# Designing a nanobody against a DUF7674 family protein

The target is a DUF7674 family protein from Micromonosporaceae: MTTETEFVQAFVDRFPVLRPDYDDHVEDMGELLPHVIFGVGEGFTDRIVDAYLGDDDPLDWRSVLMFFEEHFDRGDRGIDEVLVTSFLDRLPWSNQPGYDLVDQLPEQLRTRFDLLRPTAGATRDS

The starting nanobody, numbered sequentially along its chain: DVQLQASGGGSVQAGGSLRLSCVASQNLTNRDLVGWYRQVPGSQRERVALIFNFFINYAGSVEGRFTISRDNAKNSIYLQMNNLKPEDSAVYYCRAKRRETYWGQGTQVTVSS

Backbone model:
């Protein structure tokens, strides 16, 4: 078991509203694939963005962002790669709903996001 | 909503090669999960290969012999199958997943000894 799989398990334990989606993923894939469960369409990243856009969502997106910040940039390449490539790089573009979530990113996550998207006004369809 | 059409199956002798293709009716991106599965009669459909963004996963039984790839410009997913064995005989299905899963109709691969 890798540290990024342990991270995802800890995340779902902390935010149990995600447990059904976690269980569906493991049943479908036969194992936990951290990049897929986060980054696939309608995966955890999209779910977090939906929680930000919604009212009374049982997923507390503020606490999620703090949980990610607590684990990010702690010397674990596997966890960092999931958060960079499957969360930060999957956030909406400036022409899409939910882009304002970027303004809510804690310091270390925001610093890395800015390296990924240094060009103002860049957009992405799909 | 997404229609997938798989092709490229056929009959081949053991040790041979085949290339499967799957064309999607809508644009697929590196943010969609795509892959190939296979099924023999009486068994569950099993994963052969997946690709998601830069992440690629193969079943152990095909690793080193099969290569999955995608061409987003052609809305196509490919499976290059080399050094085929009789146990590779199956109906091969392509898959695309956003929230919903979409399956192709399947293409038969038959490997004779």
């Amino acid at each position: 078991m890798t540290t990024e799989t342990e991270f995802v398990q800890a995340f779902v334990d902390r935010f149990p509203v995600l447990r059904p989606d976690y269980d569906d993923h493991v049943e479908d894939m036969g194992e936990l694939l951290p990049h897929v469960i986060f980054g696939v369409g309608e995966g955890f990243t999209d779910r977090i963005v939906d929680a930000y856009l919604g009212d009374d969502d049982p997923l507390d997106w503020r606490s999620v962002l703090m949980f990610f910040e607590e684990h990010f940039d702690r010397g674990d390449r596997g966890i960092d790669e999931v958060l960079v490539t499957s969360f930060l790089d999957r956030l909406p573009w400036s022409n899409q709903p939910g882009y304002d979530l970027v303004d809510q990113l804690p310091e270390q996550l925001r610093t890395r996001f800015d390296l990924l998207r240094p060009t103002a006004g860049a957009t992405r369809d799909s | 909503d997404v229609q997938l059409q798989a092709s490229g199956g056929g009959s081949v002798q053991a040790g041979g090669s085949l290339r499967l293709s799957c064309v999607a009716s809508q644009n697929l991106t590196n943010r969609d999960l795509v892959g190939w599965y296979r099924q023999v009669p009486g068994s569950q459909r099993e994963r052969v290969a997946l690709i998601f963004n830069f992440f690629i996963n193969y079943a152990g039984s095909v690793e080193g012999r099969f290569t999955i790839s995608r061409d987003n410009a052609k809305n196509s997913i490919y499976l290059q199958m080399n050094n085929l064995k009789p146990e590779d005989s199956a109906v091969y299905y392509c898959r695309a997943k956003r929230r919903e899963t979409y399956w192709g109709q399947g293409t038969q691969v038959t490997v004779s000894s």

No binding measurements enter this account; every structure and effect is predicted.

## CDR1 and the target's Arg90

The first step changes the binder's Arg31 to Asn, a substitution predicted to be roughly neutral for affinity. Arg31 forms a salt bridge with the target's Asp89 but also sits near the positively charged Arg90, Arg117 and Arg124. Asn simply rests against Arg90, so the lost attraction and lost repulsion may cancel. The parent sequence, the best design so far, stays unchanged.

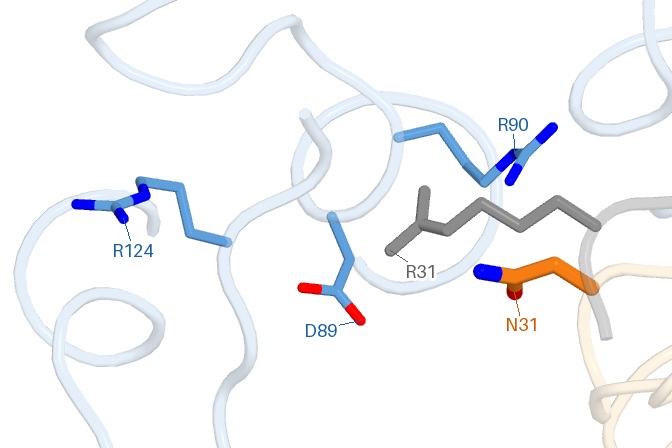
Arg31 to Asn beside the target's Asp89, Arg90 and Arg124, with the old side chain gray, the new one orange and target residues blue. In every panel, a dashed line is a polar contact in that particular model; the text counts only contacts that most of the models share.

Let's talk about Arg31 to Tyr with Leu33 to Asn, both in CDR1. The pair badly hurts predicted binding, leaving no reliable bound pose. The binder's Leu33 normally lies against the target's Met29 and Val36, a greasy patch that may suit polar Asn poorly, though either mutation could be responsible.

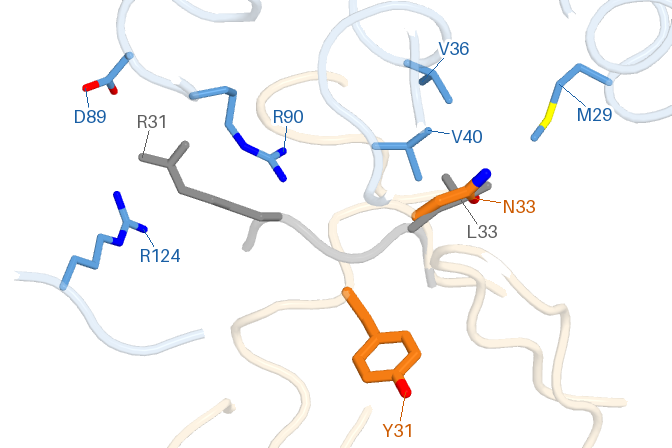
Arg31 to Tyr and Leu33 to Asn, overlaid on the parent's pose near the target's Met29, Val36, Asp89 and Arg90.

## Around the target's His35, Val36 and Val40

Put simply, Phe52 to Pro in CDR2 makes the modelled binder stick less tightly. The Phe ring covers the target's His35, Val36, Gly39 and Val40, whereas Pro reaches only Val36, and the pose shifts. A small, rigid residue probably cannot fill that space.

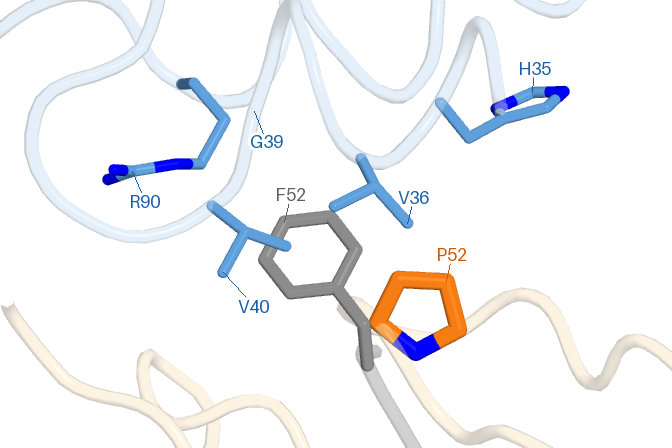
Phe52 to Pro with the target's His35, Val36, Gly39 and Val40.

Next come Leu33 to Val and Phe55 to Gln. Predicted affinity: worsened. The shorter Val trades the target's Met29 for Val40, while Gln leaves the target's Leu33 and Val36 for His35. The binder's framework Arg47 also loses its hydrogen bond to the Met29 backbone. Reduced hydrophobic coverage is a plausible cost, but the two mutations cannot be separated.

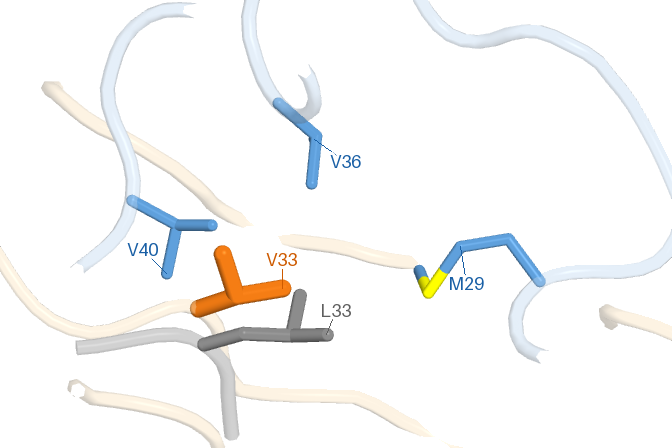
Leu33 to Val with the target's Met29, Val36 and Val40.

The Phe55 to Tyr substitution is predicted to enhance affinity. This CDR2 ring moves from the target's Leu33 and Val36 to His35 and Val36. Tyr may suit the partly polar surroundings of His35, although its hydroxyl shows no hydrogen bond here. Tyr55 joins the parent sequence.

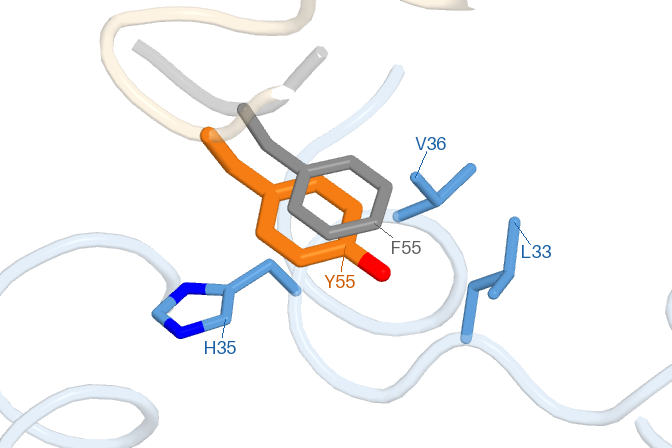
Phe55 to Tyr with the target's Leu33, His35 and Val36.

Let's turn to Lys97 to Tyr in CDR3. It greatly hurts modelled binding. Lys97 leans on the target's Val40, and Tyr keeps that contact while adding Met29. Elsewhere, new hydrogen bonds appear, but Arg47 lets go of the Met29 backbone and Tyr55 leaves Val36. The bulky ring may disturb its neighbors, though the contacts hardly explain so large a drop.

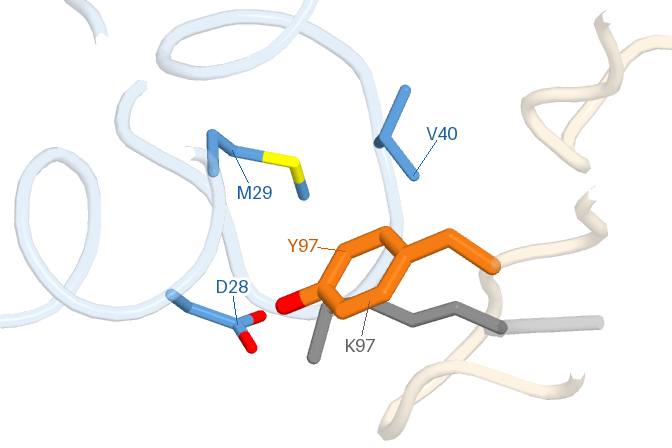
Lys97 to Tyr with the target's Asp28, Met29 and Val40.

In short, Phe52 to Tyr is expected to make the binder stick more tightly. The ring still covers the target's His35, Gly39 and Val40, regains Val36, and now hydrogen bonds to the Gly39 backbone. Meanwhile, the binder's Tyr55 exchanges Val36 for a hydrogen bond to Thr85. A hydroxyl probably helps by anchoring a ring that already fits. Tyr52 is carried forward.

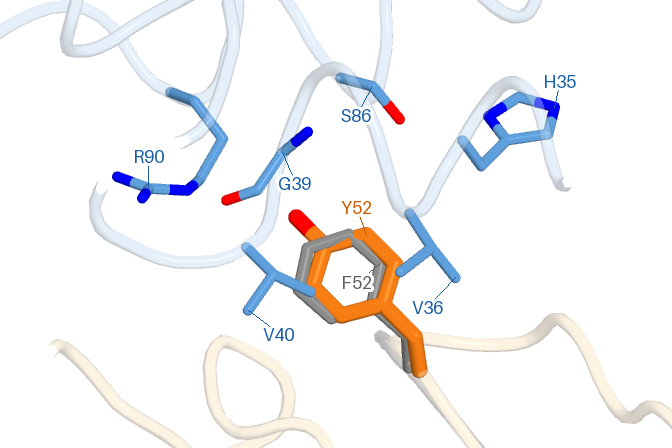
Phe52 to Tyr with the target's His35, Val36, Gly39 and Val40.

## Toward the target's Glu81 and Thr85

This step pairs Tyr55 to Arg with Asn57 to Gly. Predicted affinity: much worse. Arg55 gains a hydrogen bond to the target's His35 and a salt bridge with Glu81, but gives up Thr85. Gly57 has no side chain to replace Asn against the target's Leu33, and the Arg47 bond to Met29 disappears. Losing the ring or loosening CDR2 with Gly could outweigh the new charge pair.

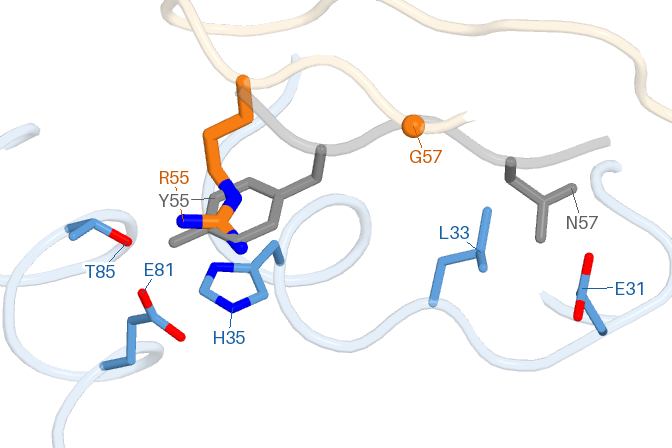
Tyr55 to Arg and Asn57 to Gly with the target's Leu33, His35, Glu81 and Thr85.

The double substitution of Arg31 to Gly and Asn53 to Tyr sharply reduces predicted affinity. Arg31, by now resting only on the target's Arg90, gives way to a Gly that scarcely reaches it. Asn53 grazes Thr85, and Tyr53 merely grazes Arg90. Tyr55 loses its hydrogen bond to Thr85, but such modest changes leave the size of the loss unexplained.

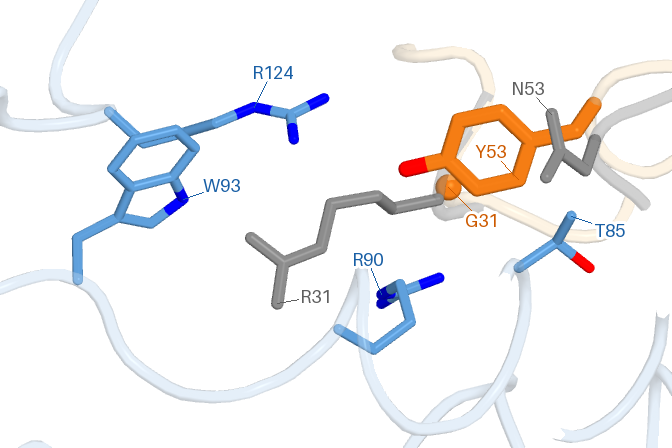
Arg31 to Gly and Asn53 to Tyr with the target's Thr85, Arg90, Trp93 and Arg124.

## The hydrophobic patch at the target's Met29 and Leu33

Let's talk about Leu33 to Met with Asn57 to Ser. Together they help predicted binding. The binder's Met33 holds the target's Met29 and Val40 while releasing Val36, and Ser57 takes over from Asn against the target's Leu33. The binder's Leu50 now reaches Met29, and Tyr52 reaches Arg90. Flexible Met and compact Ser may let their neighbors settle closer, though neither can be credited alone. Both enter the parent sequence.

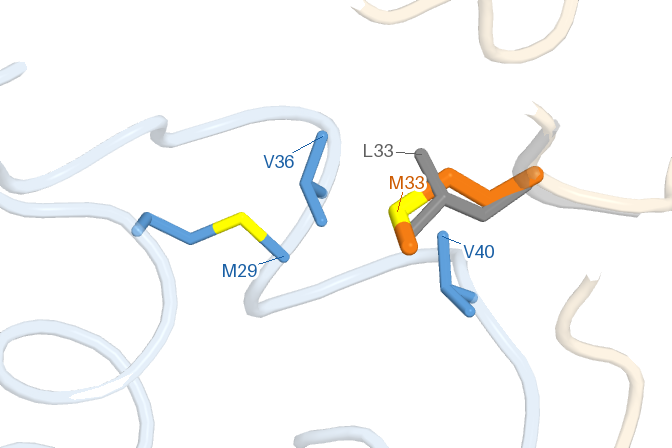
Leu33 to Met with the target's Met29, Val36 and Val40.

Put simply, Leu50 to Phe makes the binder stick far less tightly in the prediction. Leu50 sits in CDR2 against the target's Met29 and Leu33, and Phe swaps Met29 for Val36. The binder's Ser57 loses the target's Leu33, and Tyr52 loses Arg90. The ring seems too bulky here, undoing the closer fit from the previous step.

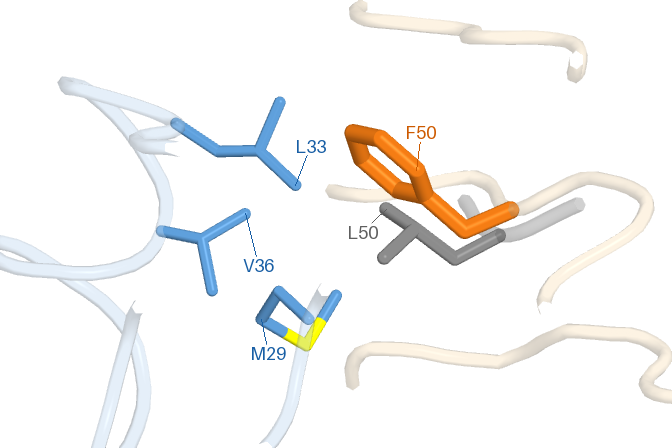
Leu50 to Phe with the target's Met29, Leu33 and Val36.

Next are Tyr52 to Trp and Ser57 to Asp. Computed affinity: greatly worsened. Trp picks up the target's Ser86 but loses His35, Val36 and Tyr's hydrogen bonds to Gly39 and Arg90. Asp57 stays against the target's Leu33 while placing a negative charge near Glu31. The binder's Arg98 also loses its backbone hydrogen bond with Gly41. An oversized ring and charge repulsion could each contribute.

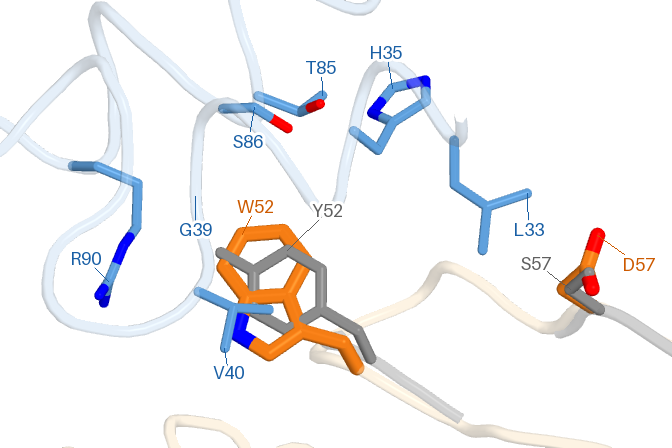
Tyr52 to Trp and Ser57 to Asp with the target's Leu33, His35, Gly39, Ser86 and Arg90.

Substituting Tyr52 to Val along with Ser57 to Leu greatly reduces predicted affinity. The pose shifts, with Val52 touching the target's Met29, Val36 and Val40, and Leu57 moving from the target's Leu33 to Met29. Tyr's hydrogen bonds vanish, as does the salt bridge between the binder's Arg47 and Glu31. Hydrophobicity alone apparently does not preserve the fit.

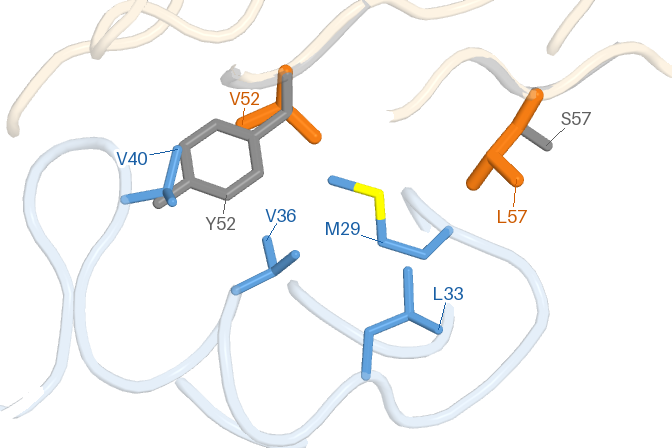
Tyr52 to Val and Ser57 to Leu near the target's Met29, Leu33, Val36 and Val40, with the old binder overlaid on the new pose.

## The target's acidic residues and Gly39

Consider Arg95 to Lys in CDR3. It hurts predicted binding severely. Arg95 forms a salt bridge with the target's Asp28, whereas Lys only brushes Asp28 and Met29. The binder's Lys97 and Thr101 engage Asp28 instead, but Arg47 loses its bond to Met29, and Leu50 and Ser57 lose packing. The charge is unchanged, so Arg's reach and broad, flat tip probably matter.

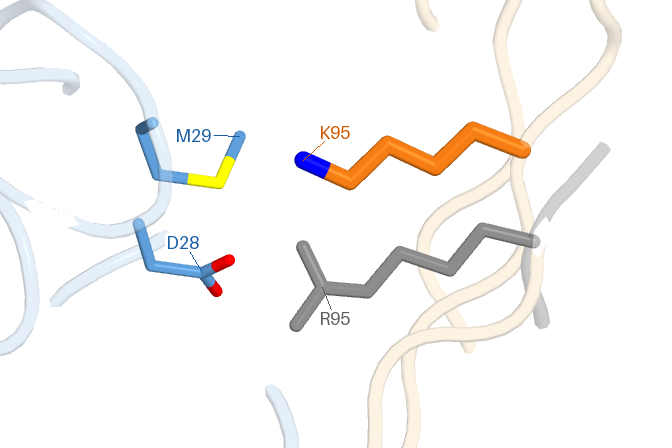
Arg95 to Lys with the target's Asp28 and Met29.

In brief, Tyr52 to Arg with Arg99 to Lys is expected to make the binder stick much less tightly. No dependable pose emerges. In the parent sequence, Tyr52 anchors CDR2 at the target's Gly39, and Arg99 in CDR3 forms salt bridges with Glu42 and Asp46. Lys at least preserves that charge, making position 52 the likelier suspect, though this step cannot settle it.

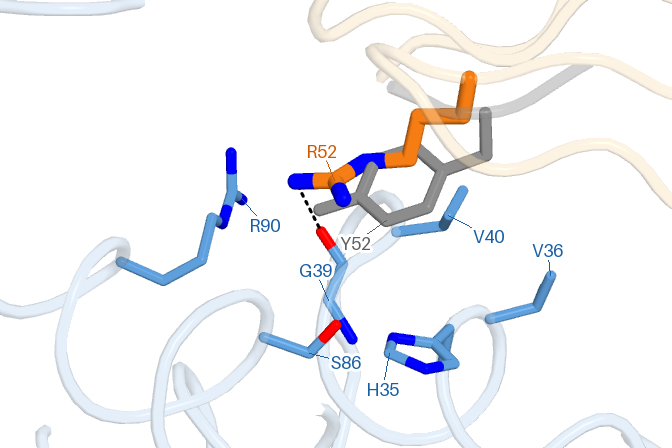
Tyr52 to Arg with the target's His35, Val36, Gly39, Val40 and Arg90.

Now take Phe54 to Lys and Arg99 to Asn. Predicted affinity: improved. Phe54 in CDR2 has no lasting target contact, but Lys forms a salt bridge with Glu81, which the binder's Tyr55 now also touches and hydrogen bonds to. Asn99 stays against Glu42 without Arg's salt bridges, and Tyr52 releases Arg90. Closer engagement of Glu81 may offset those losses, but neither mutation is isolated. Both are kept.

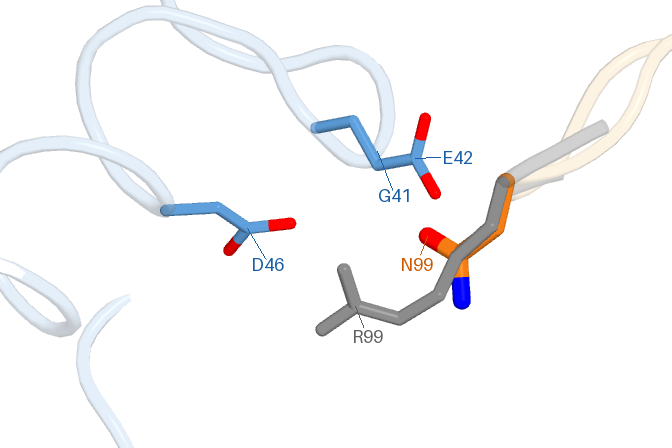
Arg99 to Asn with the target's Gly41, Glu42 and Asp46.

The Tyr52 to Asn substitution drastically reduces predicted affinity, and no convincing pose remains. Asn can form hydrogen bonds, but it is probably too short and polar to cover the target's His35, Val36 and Val40 while reaching the Gly39 backbone as Tyr does.

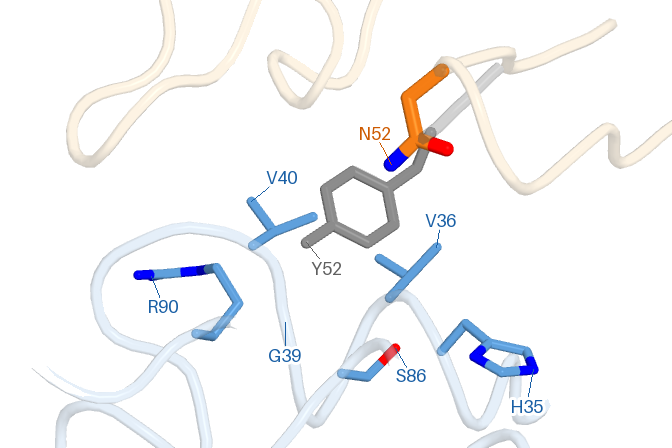
Tyr52 to Asn, overlaid on the parent's pose at the target's His35, Val36, Gly39 and Val40.

Let's talk about Tyr52 to Arg on its own. It badly hurts modelled binding, again without a credible pose, so this mutation could account for the earlier pair's collapse. Arg has length, but it replaces the ring over the target's Val36 and Val40 with a positive charge close to Arg90, probably a poor match for both.

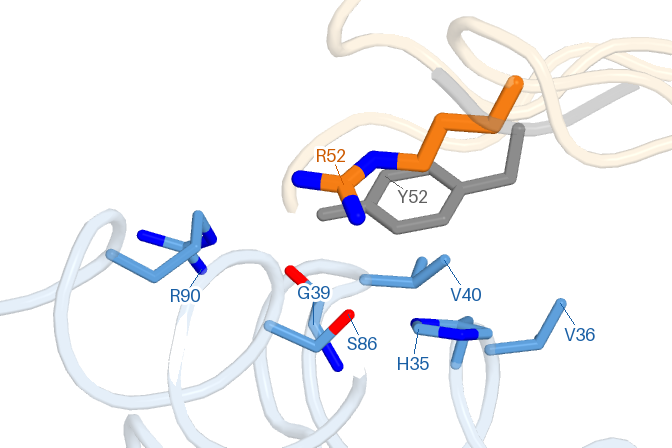
Tyr52 to Arg, overlaid on the parent's pose at the target's Val36, Gly39, Val40 and Arg90.

Put simply, Lys54 to Ile leaves the binder predicted to stick about as before. The salt bridge to the target's Glu81 dwindles to a glancing touch. That bridge therefore seems dispensable and is unlikely to explain the earlier gain by itself. The parent sequence keeps Lys54.

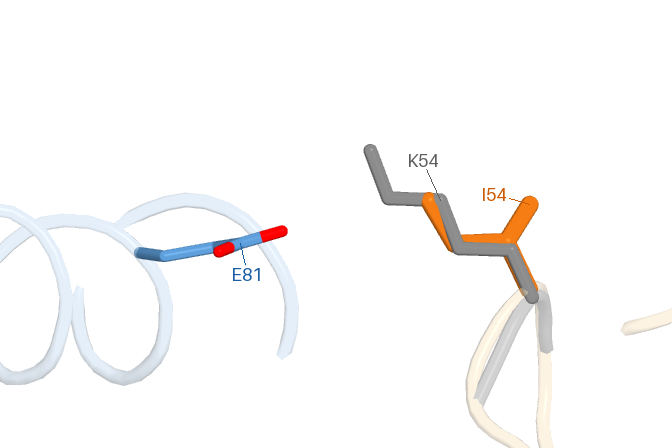
Lys54 to Ile with the target's Glu81.

## What this target wants

The best design carries Leu33 to Met, Phe52 to Tyr, Phe54 to Lys, Phe55 to Tyr, Asn57 to Ser and Arg99 to Asn. It has a confidently modelled interface and is predicted to bind far better than the starting nanobody.

Its sequence is: DVQLQASGGGSVQAGGSLRLSCVASQNLTNRDMVGWYRQVPGSQRERVALIYNKYISYAGSVEGRFTISRDNAKNSIYLQMNNLKPEDSAVYYCRAKRNETYWGQGTQVTVSS

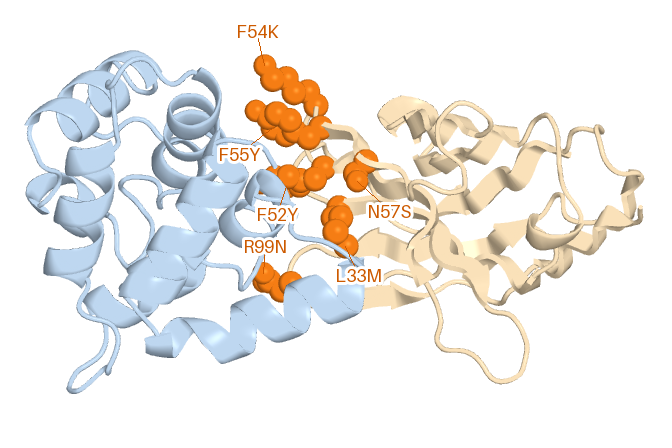
The whole final complex, with the target pale blue, the binder pale orange and side chains that differ from the start shown as orange spheres.

Above all, the predictions favor Tyr at binder position 52, covering the target's His35, Val36 and Val40 and hydrogen bonding to the Gly39 backbone. Phe comes second, while Pro, Asn and Arg fare poorly, as do Trp and Val within double mutations. Tyr is also favored at binder position 55, between the target's His35, Glu81 and Thr85.

Around the target's Met29, Leu33 and Val40, the predictions favor nonaromatic side chains on the binder: Met33, Leu50, a small neutral Ser57 and Lys97. The target's Asp28 prefers Arg to Lys at binder position 95. The binder's Arg47 pairs with Glu31 and bonds to the Met29 backbone, and every step that loses either interaction fares worse.

Binder positions 31, 54 and 99 appear able to do without their salt bridges. The predictions argue against bulky rings at 50 or 97, against replacing Tyr52, and against assuming that a new salt bridge makes up for lost packing.